The starting design was a helical minibinder of 77 residues, modelled with its first and third helices against a phage protein from Absicoccus. All structures and effects described here came from computation, not from experiment.

Target sequence: MNTMQLEINGKEYTFKASIAFMRDLNKKVKEKANDRDVDVGMIYSLAGVIDRDIEALIDVLYAMNINFTPRIKKETLESYIEDCEDIDGLFDEVTDFLSKANVSKAKMKQLMDAIKKNQKGTK

Starting design: MSRLARMRIIFSVIPLEYAENVDPETREKMEEIVEEAARKFVERLRDPEDALRIFIEVYREMAEEFEEVLEEARRRR

Predicted starting complex, target first:
Amino acid sequence: MNTMQLEINGKEYTFKASIAFMRDLNKKVKEKANDRDVDVGMIYSLAGVIDRDIEALIDVLYAMNINFTPRIKKETLESYIEDCEDIDGLFDEVTDFLSKANVSKAKMKQLMDAIKKNQKGTK
Amino acid sequence: MSRLARMRIIFSVIPLEYAENVDPETREKMEEIVEEAARKFVERLRDPEDALRIFIEVYREMAEEFEEVLEEARRRR
């Protein structure tokens, strides 16, 4: 059972990298694709989280809460993130969680390996 | 990281789901396609609101090119 919890405005919210989470992130790329199941929407959002993209963080956390009660309102999540004292710590926690979860760990490893390969180009 | 670097990373992960065991020539062609896809995204994106739409358009073009390169490789055995 792999969940994480955040306390937001006095309430505890539960998050899971579930299949519903994966489907939610991929719905933005839902069009007539080839027969291959390619998780391009999830890949796009996961890369954003690794690169400290706030919109990606919002999308990922919102999607991870999708089948849990209480269901967080997007505006509440946005406000929490805006006011977060340790935003880098939150990104680290979410990144670590996604790196261990069954639906996302392979893609997280692939993205992180690709980032390491590209870091030579930034220096 | 830069926008181009992020897109190189994103597009580079996608080929792994298309083919894992390809000859070096085919791998090089796929890598060139990935690099071009990243450049296309950066060149085409003007308004951040369009990012997902442009990503999908470029992804489709890249996927078509992968299919062509992989079909050529199959014919060579």
């Amino acid at each position: 059972m792999n969940t994480m919890q955040l306390e937001i405005n006095g309430k505890e919210y539960t998050f899971k990298a579930s299949i519903a989470f994966m489907r939610d992130l991929n719905k933005k790329v839902k069009e007539k694709a080839n027969d291959r199941d390619v998780d391009v929407g999830m890949i796009y959002s996961l890369a954003g989280v690794i690169d400290r993209d706030i919109e990606a963080l919002i999308d990922v956390l919102y999607a991870m809460n999708i089948n849990f009660t209480p269901r967080i309102k997007k505006e509440t999540l946005e406000s929490y993130i805006e006011d977060c004292e340790d935003i880098d710590g939150l990104f680290d926690e979410v990144t670590d969680f996604l790196s261990k979860a069954n639906v996302s760990k392979a893609k997280m490893k692939q993205l992180m390996d690709a980032i390491k390969k590209n870091q030579k180009g930034t220096k | 990281m830069s926008r181009l670097a992020r897109m190189r990373i994103i597009f580079s992960v996608i080929p792994l789901e298309y083919a894992e065991n390809v000859d070096p020539e085919t791998r090089e062609k796929m890598e060139e396609i990935v690099e071009e896809a990243a450049r296309k995204f950066v060149e085409r994106l003007r308004d951040p609101e369009d990012a997902l739409r442009i990503f999908i358009e470029v992804y489709r073009e890249m996927a078509e090119e992968f299919e062509e390169v992989l079909e050529e490789a199959r014919r060579r055995r």

On the binder's first helix, I9, I10, V13 and I14 lay against a largely nonpolar surface that included target V40, Y44, A47, L111, A114 and I115. Binder R6 formed salt bridges with target D51 and D53, as binder E17 did with target K107. From the third helix, F55 and Y59 covered target V40, while L52, I56 and R60 met a target loop at K28, V29 and E31. Each design was compared with the baseline, the best design up to that point.

The first design was M7F+R60E. Binder M7 had rested on target Y44, and binder R60 had formed a salt bridge with target E31. The predicted outcome was a large loss of affinity. F7 still met Y44, but binder I10 no longer did, and E60 only grazed the loop. The rigid ring may have crowded I10, though the lost charge pair could also have contributed.

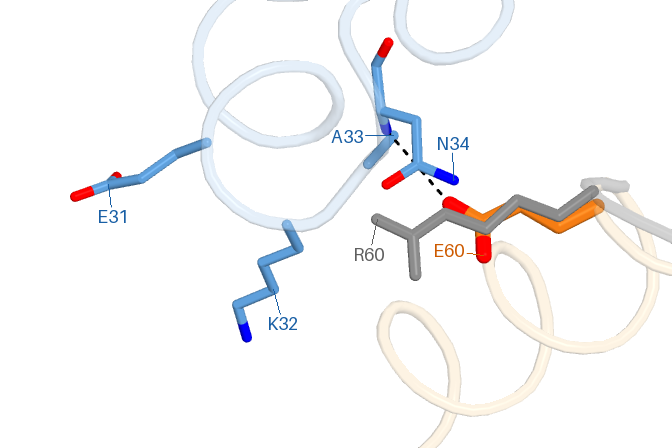
R60E near target E31, K32, A33 and N34, with the old side chain gray, the new one orange and target residues blue. In every panel, a dashed line is a polar contact in that particular model; the description keeps to bonds found in a majority of the models.

I9V+R60E combined the same charge reversal with a shorter side chain at binder I9, which had touched target L111, A114, I115 and N118. The bottom line was that predicted binding was essentially unaffected. V9 kept A114 and I115, and binder R8 gained a hydrogen bond to target N118. The bridge to E31 was apparently dispensable here, or its loss was offset.

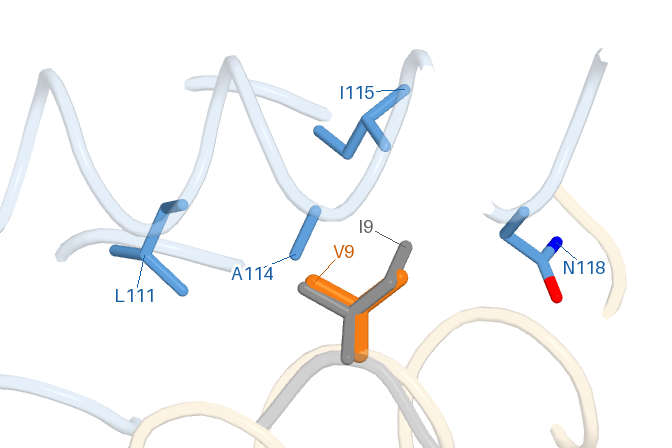
I9V beside target L111, A114, I115 and N118.

A5M+I9V again shortened I9 and also lengthened binder A5, which had no steady contact. Modelled binding of the target improved, and this design became the baseline. M5 reached target N118 and Q119, while V9 held L111, A114 and I115. The flexible methionine probably extended the contact along that target helix, although neither change was tested alone.

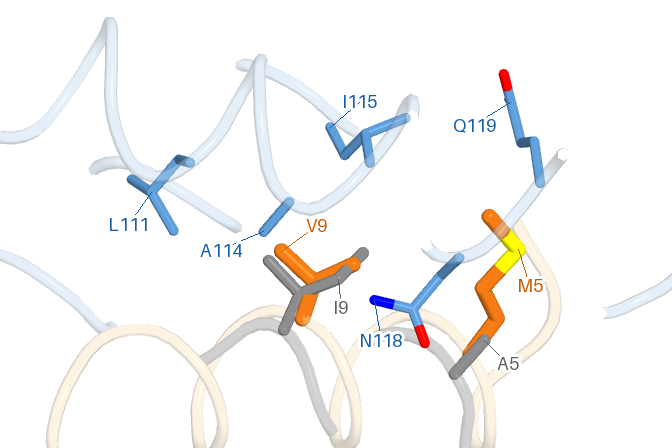
A5M and I9V along target L111, A114, I115, N118 and Q119.

Next came M5H+F55M, replacing the methionine on target N118 and Q119 and the ring on target V40 and Y44. Were the binder to take on this pair, the expected result would be a large loss of binding. H5 touched only N118, and binder V9 lost target A114. M55 kept the same partners, but a flexible chain may have covered them less well than a flat ring.

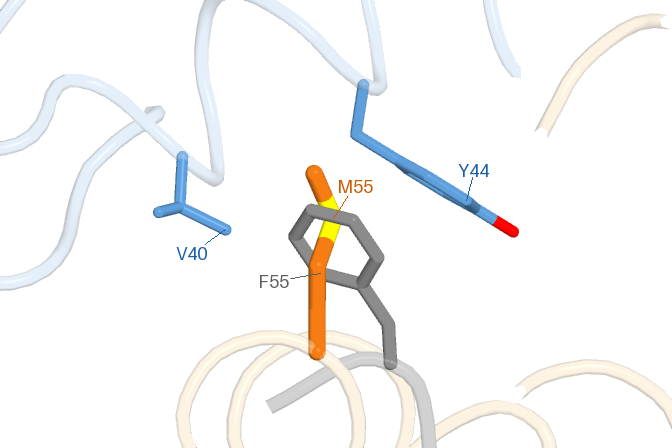
F55M against target V40 and Y44.

R6K+Y59R altered the arginine bridging target D51 and D53 and the tyrosine lying on target V40. The prediction was a steep fall in affinity. K6 retained only D51, and R59 scarcely reached V40. Arginine's broad charged group can span neighbouring carboxylates more readily than lysine's amine, and a charge is a poor cover for valine, so either change could have been costly.

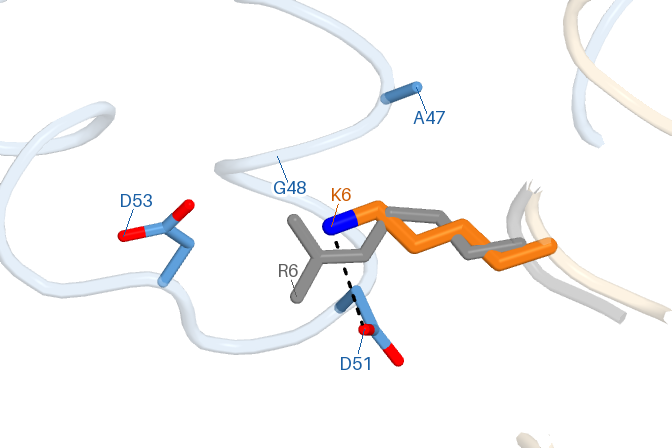
R6K near target A47, G48, D51 and D53.

In M5F+V13I, the outgoing binder residues were M5, on target N118 and Q119, and V13, among target I43, Q110 and L111. The net result was poorer predicted binding. Both replacements kept those neighbours, and F5 added target I115. The contacts did not explain the decline, though the added bulk may have fitted badly.

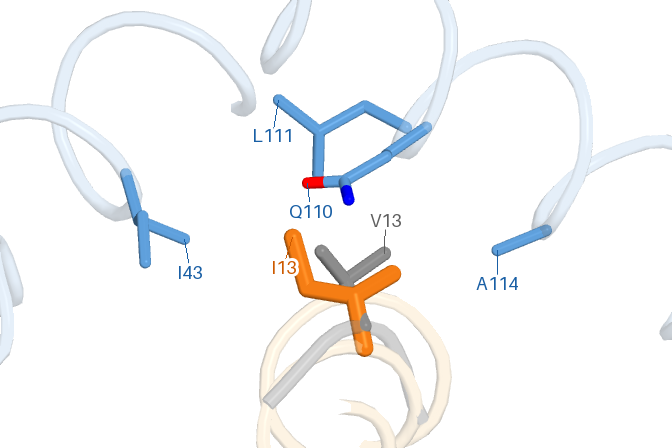
V13I among target I43, Q110, L111 and A114.

R8K+I14V changed binder residues that only brushed target N118 and I43, respectively. Computed binding deteriorated. K8 and V14 remained marginal, while binder M5 lost target Q119 and binder R60 lost target A33. A small shift across the interface may have been responsible.

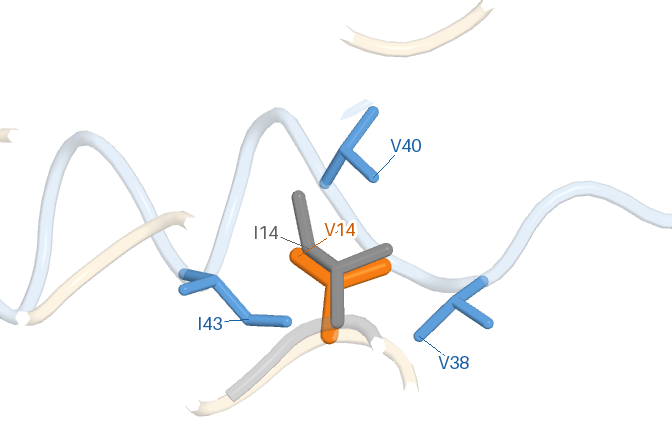
I14V near target V38, V40 and I43.

M30F+R60E paired a change in the second helix, where M30 had no steady target contact, with the charge reversal. In this baseline, binder R60 hydrogen-bonded to the backbone of target K32 and A33. Adopting the pair would be expected to weaken binding. F30 made no steady contact either, and E60 merely skimmed the loop. Glutamate cannot donate hydrogen bonds as arginine does, but an effect of F30 on the binder's fold was also possible.

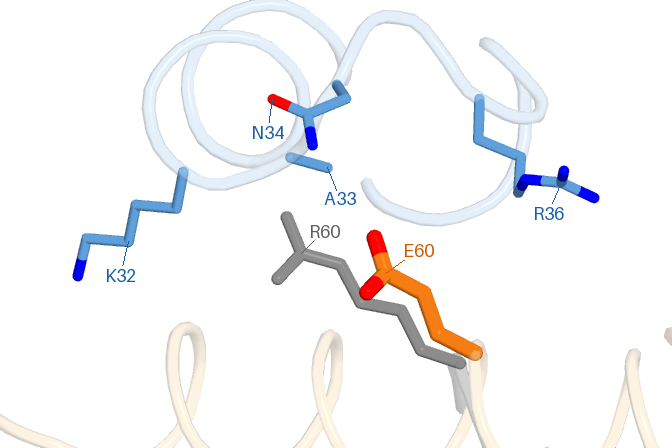
R60E beside target K32, A33, N34 and R36.

R6D+V9T replaced the arginine at target D51 and D53 and the valine on target L111, A114 and I115. The predicted outcome was a severe loss of affinity, and the binder could not be placed reliably. With no trustworthy contacts to read, the likely explanation rested on chemistry: an acid would face other acids, and a hydroxyl would enter a nonpolar patch.

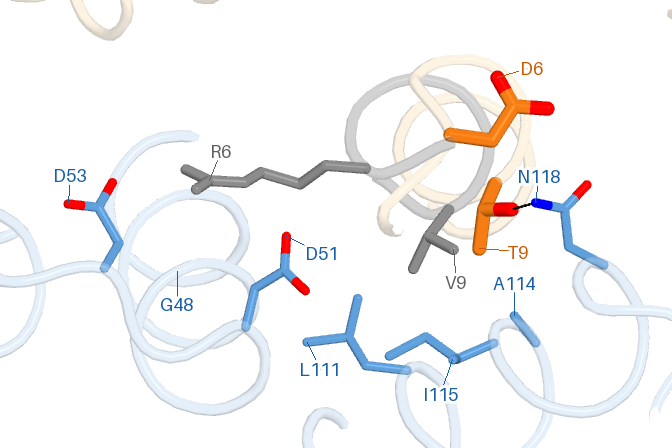
R6D and V9T with target D51, D53, L111, A114 and I115.

I10R+E17D concerned binder I10, seated on target Y44 and A47, and binder E17, paired with target K107 but also near the like charge of target D39. In sum, predicted binding was far poorer, and the binder's position was again uncertain. Arginine would have brought a long, charged chain into a hydrophobic site, and aspartate may have been too short to reach K107.

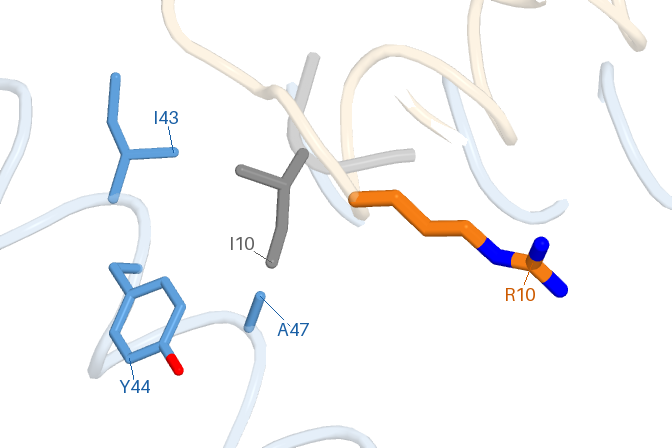
I10R, overlaid on the earlier design's pose, with target I43, Y44 and A47.

M5A+Y59F removed the methionine from target N118 and Q119 and the hydroxyl from the ring on target V40. Binding was predicted to worsen. A5 hardly touched N118, whereas F59 kept V40 and added target V38. This fitted a useful role for M5, without ruling out a cost from Y59F.

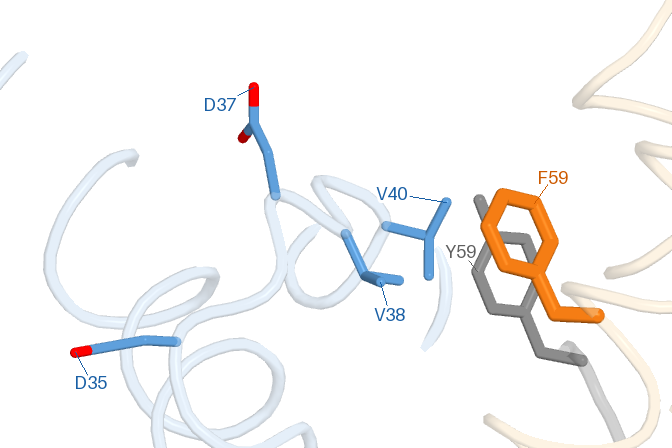
Y59F near target D35, D37, V38 and V40.

E68R+V69I changed third-helix residues with no steady hold on the target. With this pair, the binder would be expected to bind better, and it became the baseline. R68 and I69 also stayed out of the interface, although binder E17 now lay against target V38. The contacts offered little explanation, and any benefit was probably indirect.

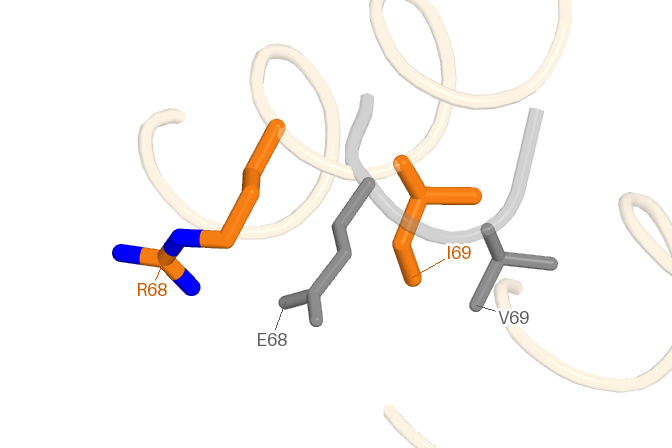
E68R and V69I, with no target residue close enough to be drawn.

A51P+R60E involved binder A51, at the fringe of target Y44, and binder R60, which in the new baseline bridged to target E31. The prediction was a loss of affinity. P51 remained at the fringe, and E60 gave up the bridge. Proline may have disturbed the third helix, but its share could not be separated from that of R60E.

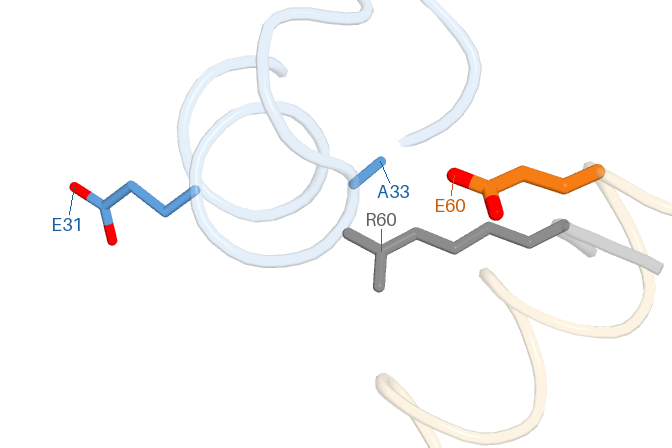
R60E near target E31 and A33.

P15M+R60E removed the same bridge and replaced a first-helix proline that had no steady target contact. The upshot was improved predicted binding, and the design was kept as the baseline. Neither new residue engaged the target steadily, but binder M5 gained target I115 and binder I14 settled on target I43. Removing the proline may have let the helix sit more closely. R60E had now appeared in better, worse and comparable designs, which suggested that its effect depended on, or was outweighed by, the accompanying change.

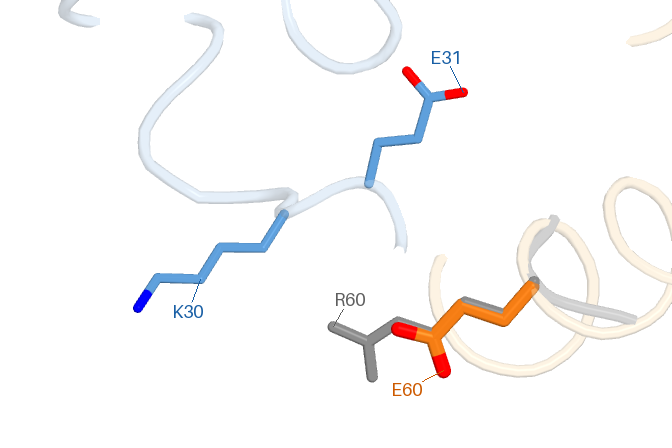
R60E near target K30 and E31.

D47Y+E64R altered a binder loop residue with no steady contact and a glutamate that formed a salt bridge with target K32. Modelled binding remained comparable, and the baseline stood. Y47 found no partner, and R64 lost the bridge and only brushed target N34. That peripheral charge pair seemed to contribute little.

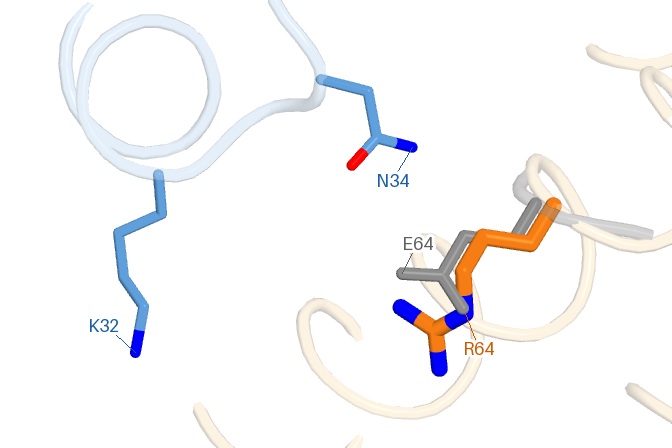
E64R near target K32 and N34.

L4E+L16E put acids in place of binder L4, which lay outside the interface, and binder L16, which rested on target Q110. Were the binder to accept both, little change in binding would be expected, so they were not retained. E16 largely withdrew from Q110, while binder R8 gained a hydrogen bond to target N118. Contact between a leucine and a polar edge residue was probably easy to spare or offset.

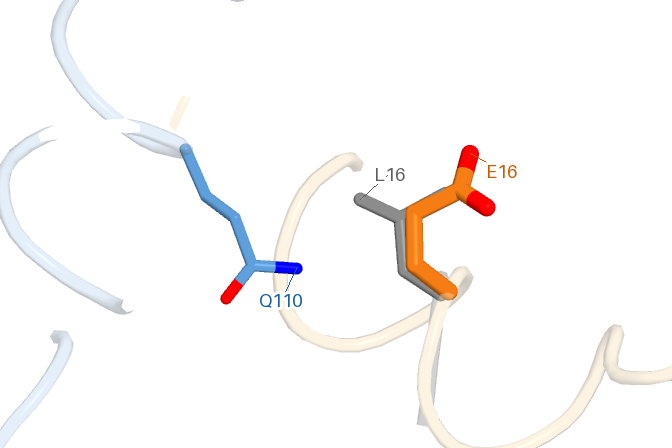
L16E beside target Q110.

E28R+P48E changed positions in the binder's second and third helices, neither in steady contact with the target. Predicted affinity was about the same, and the baseline held. The new residues also stayed clear, and the loss of contact between binder Y18 and target R36 had no evident cost.

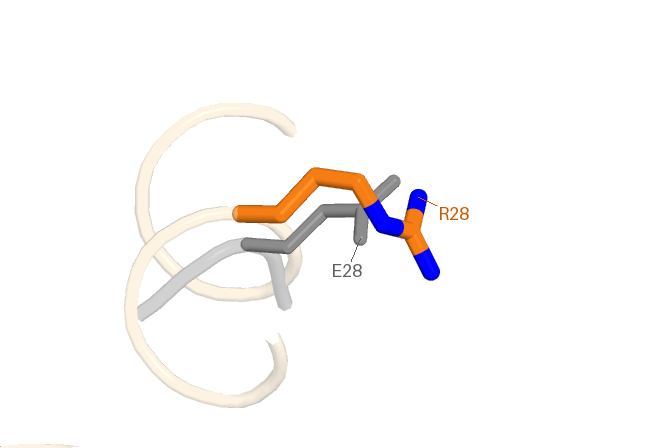
E28R, with no target residue near enough to be shown.

R3K+R46K exchanged arginines for lysines at binder positions away from the interface. On balance, computed binding was unaffected, and the baseline was retained. Both changes preserved charge and made no steady target contact, which probably explained the tolerance.

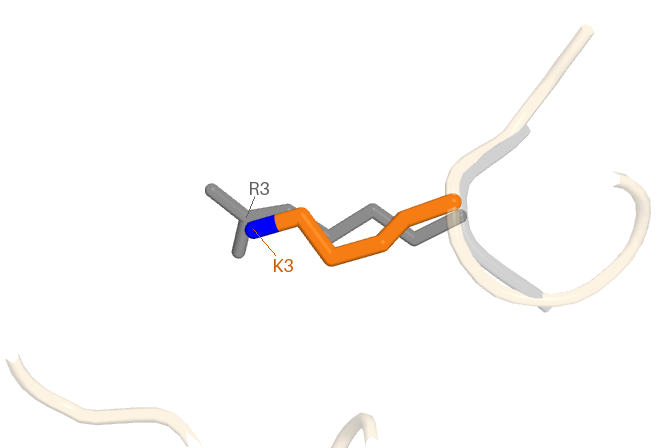
R3K, with no target residue within drawing range.

The best design overall carried A5M+I9V+P15M+R60E+E68R+V69I. Its predicted binding was far better than that of the starting design, and its interface was modelled with confidence.

Final design: MSRLMRMRVIFSVIMLEYAENVDPETREKMEEIVEEAARKFVERLRDPEDALRIFIEVYEEMAEEFERILEEARRRR

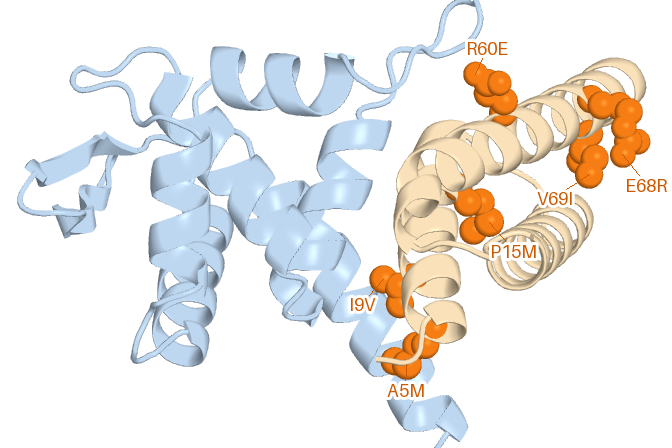
The whole final complex, with the target pale blue, the binder pale orange and side chains that differ from the start as orange spheres.

Because changes came in pairs, the preferences at single positions remained inferences. The predictions favored a hydrophobic face on the binder's first helix: flexible M5 along target I115, N118 and Q119, compact V9 on L111, A114 and I115, I10 on Y44 and A47, and V13 and I14 around I43. They favored flanking this face with arginine at binder position 6, for target D51 and D53, and glutamate at 17, for target K107. On the third helix they favored aromatic F55 and Y59 over target V40, with F55 also meeting Y44.

Charges at binder positions 16 and 64 appeared negotiable, and position 60 gave no consistent preference. Away from the target, the predictions favored the designs carrying M15 in place of proline and the R68 and I69 pair. They argued against charged or polar groups at binder positions 9, 10 and 59, against added bulk at 7 and 13, and against replacing R6 with either lysine or an acid.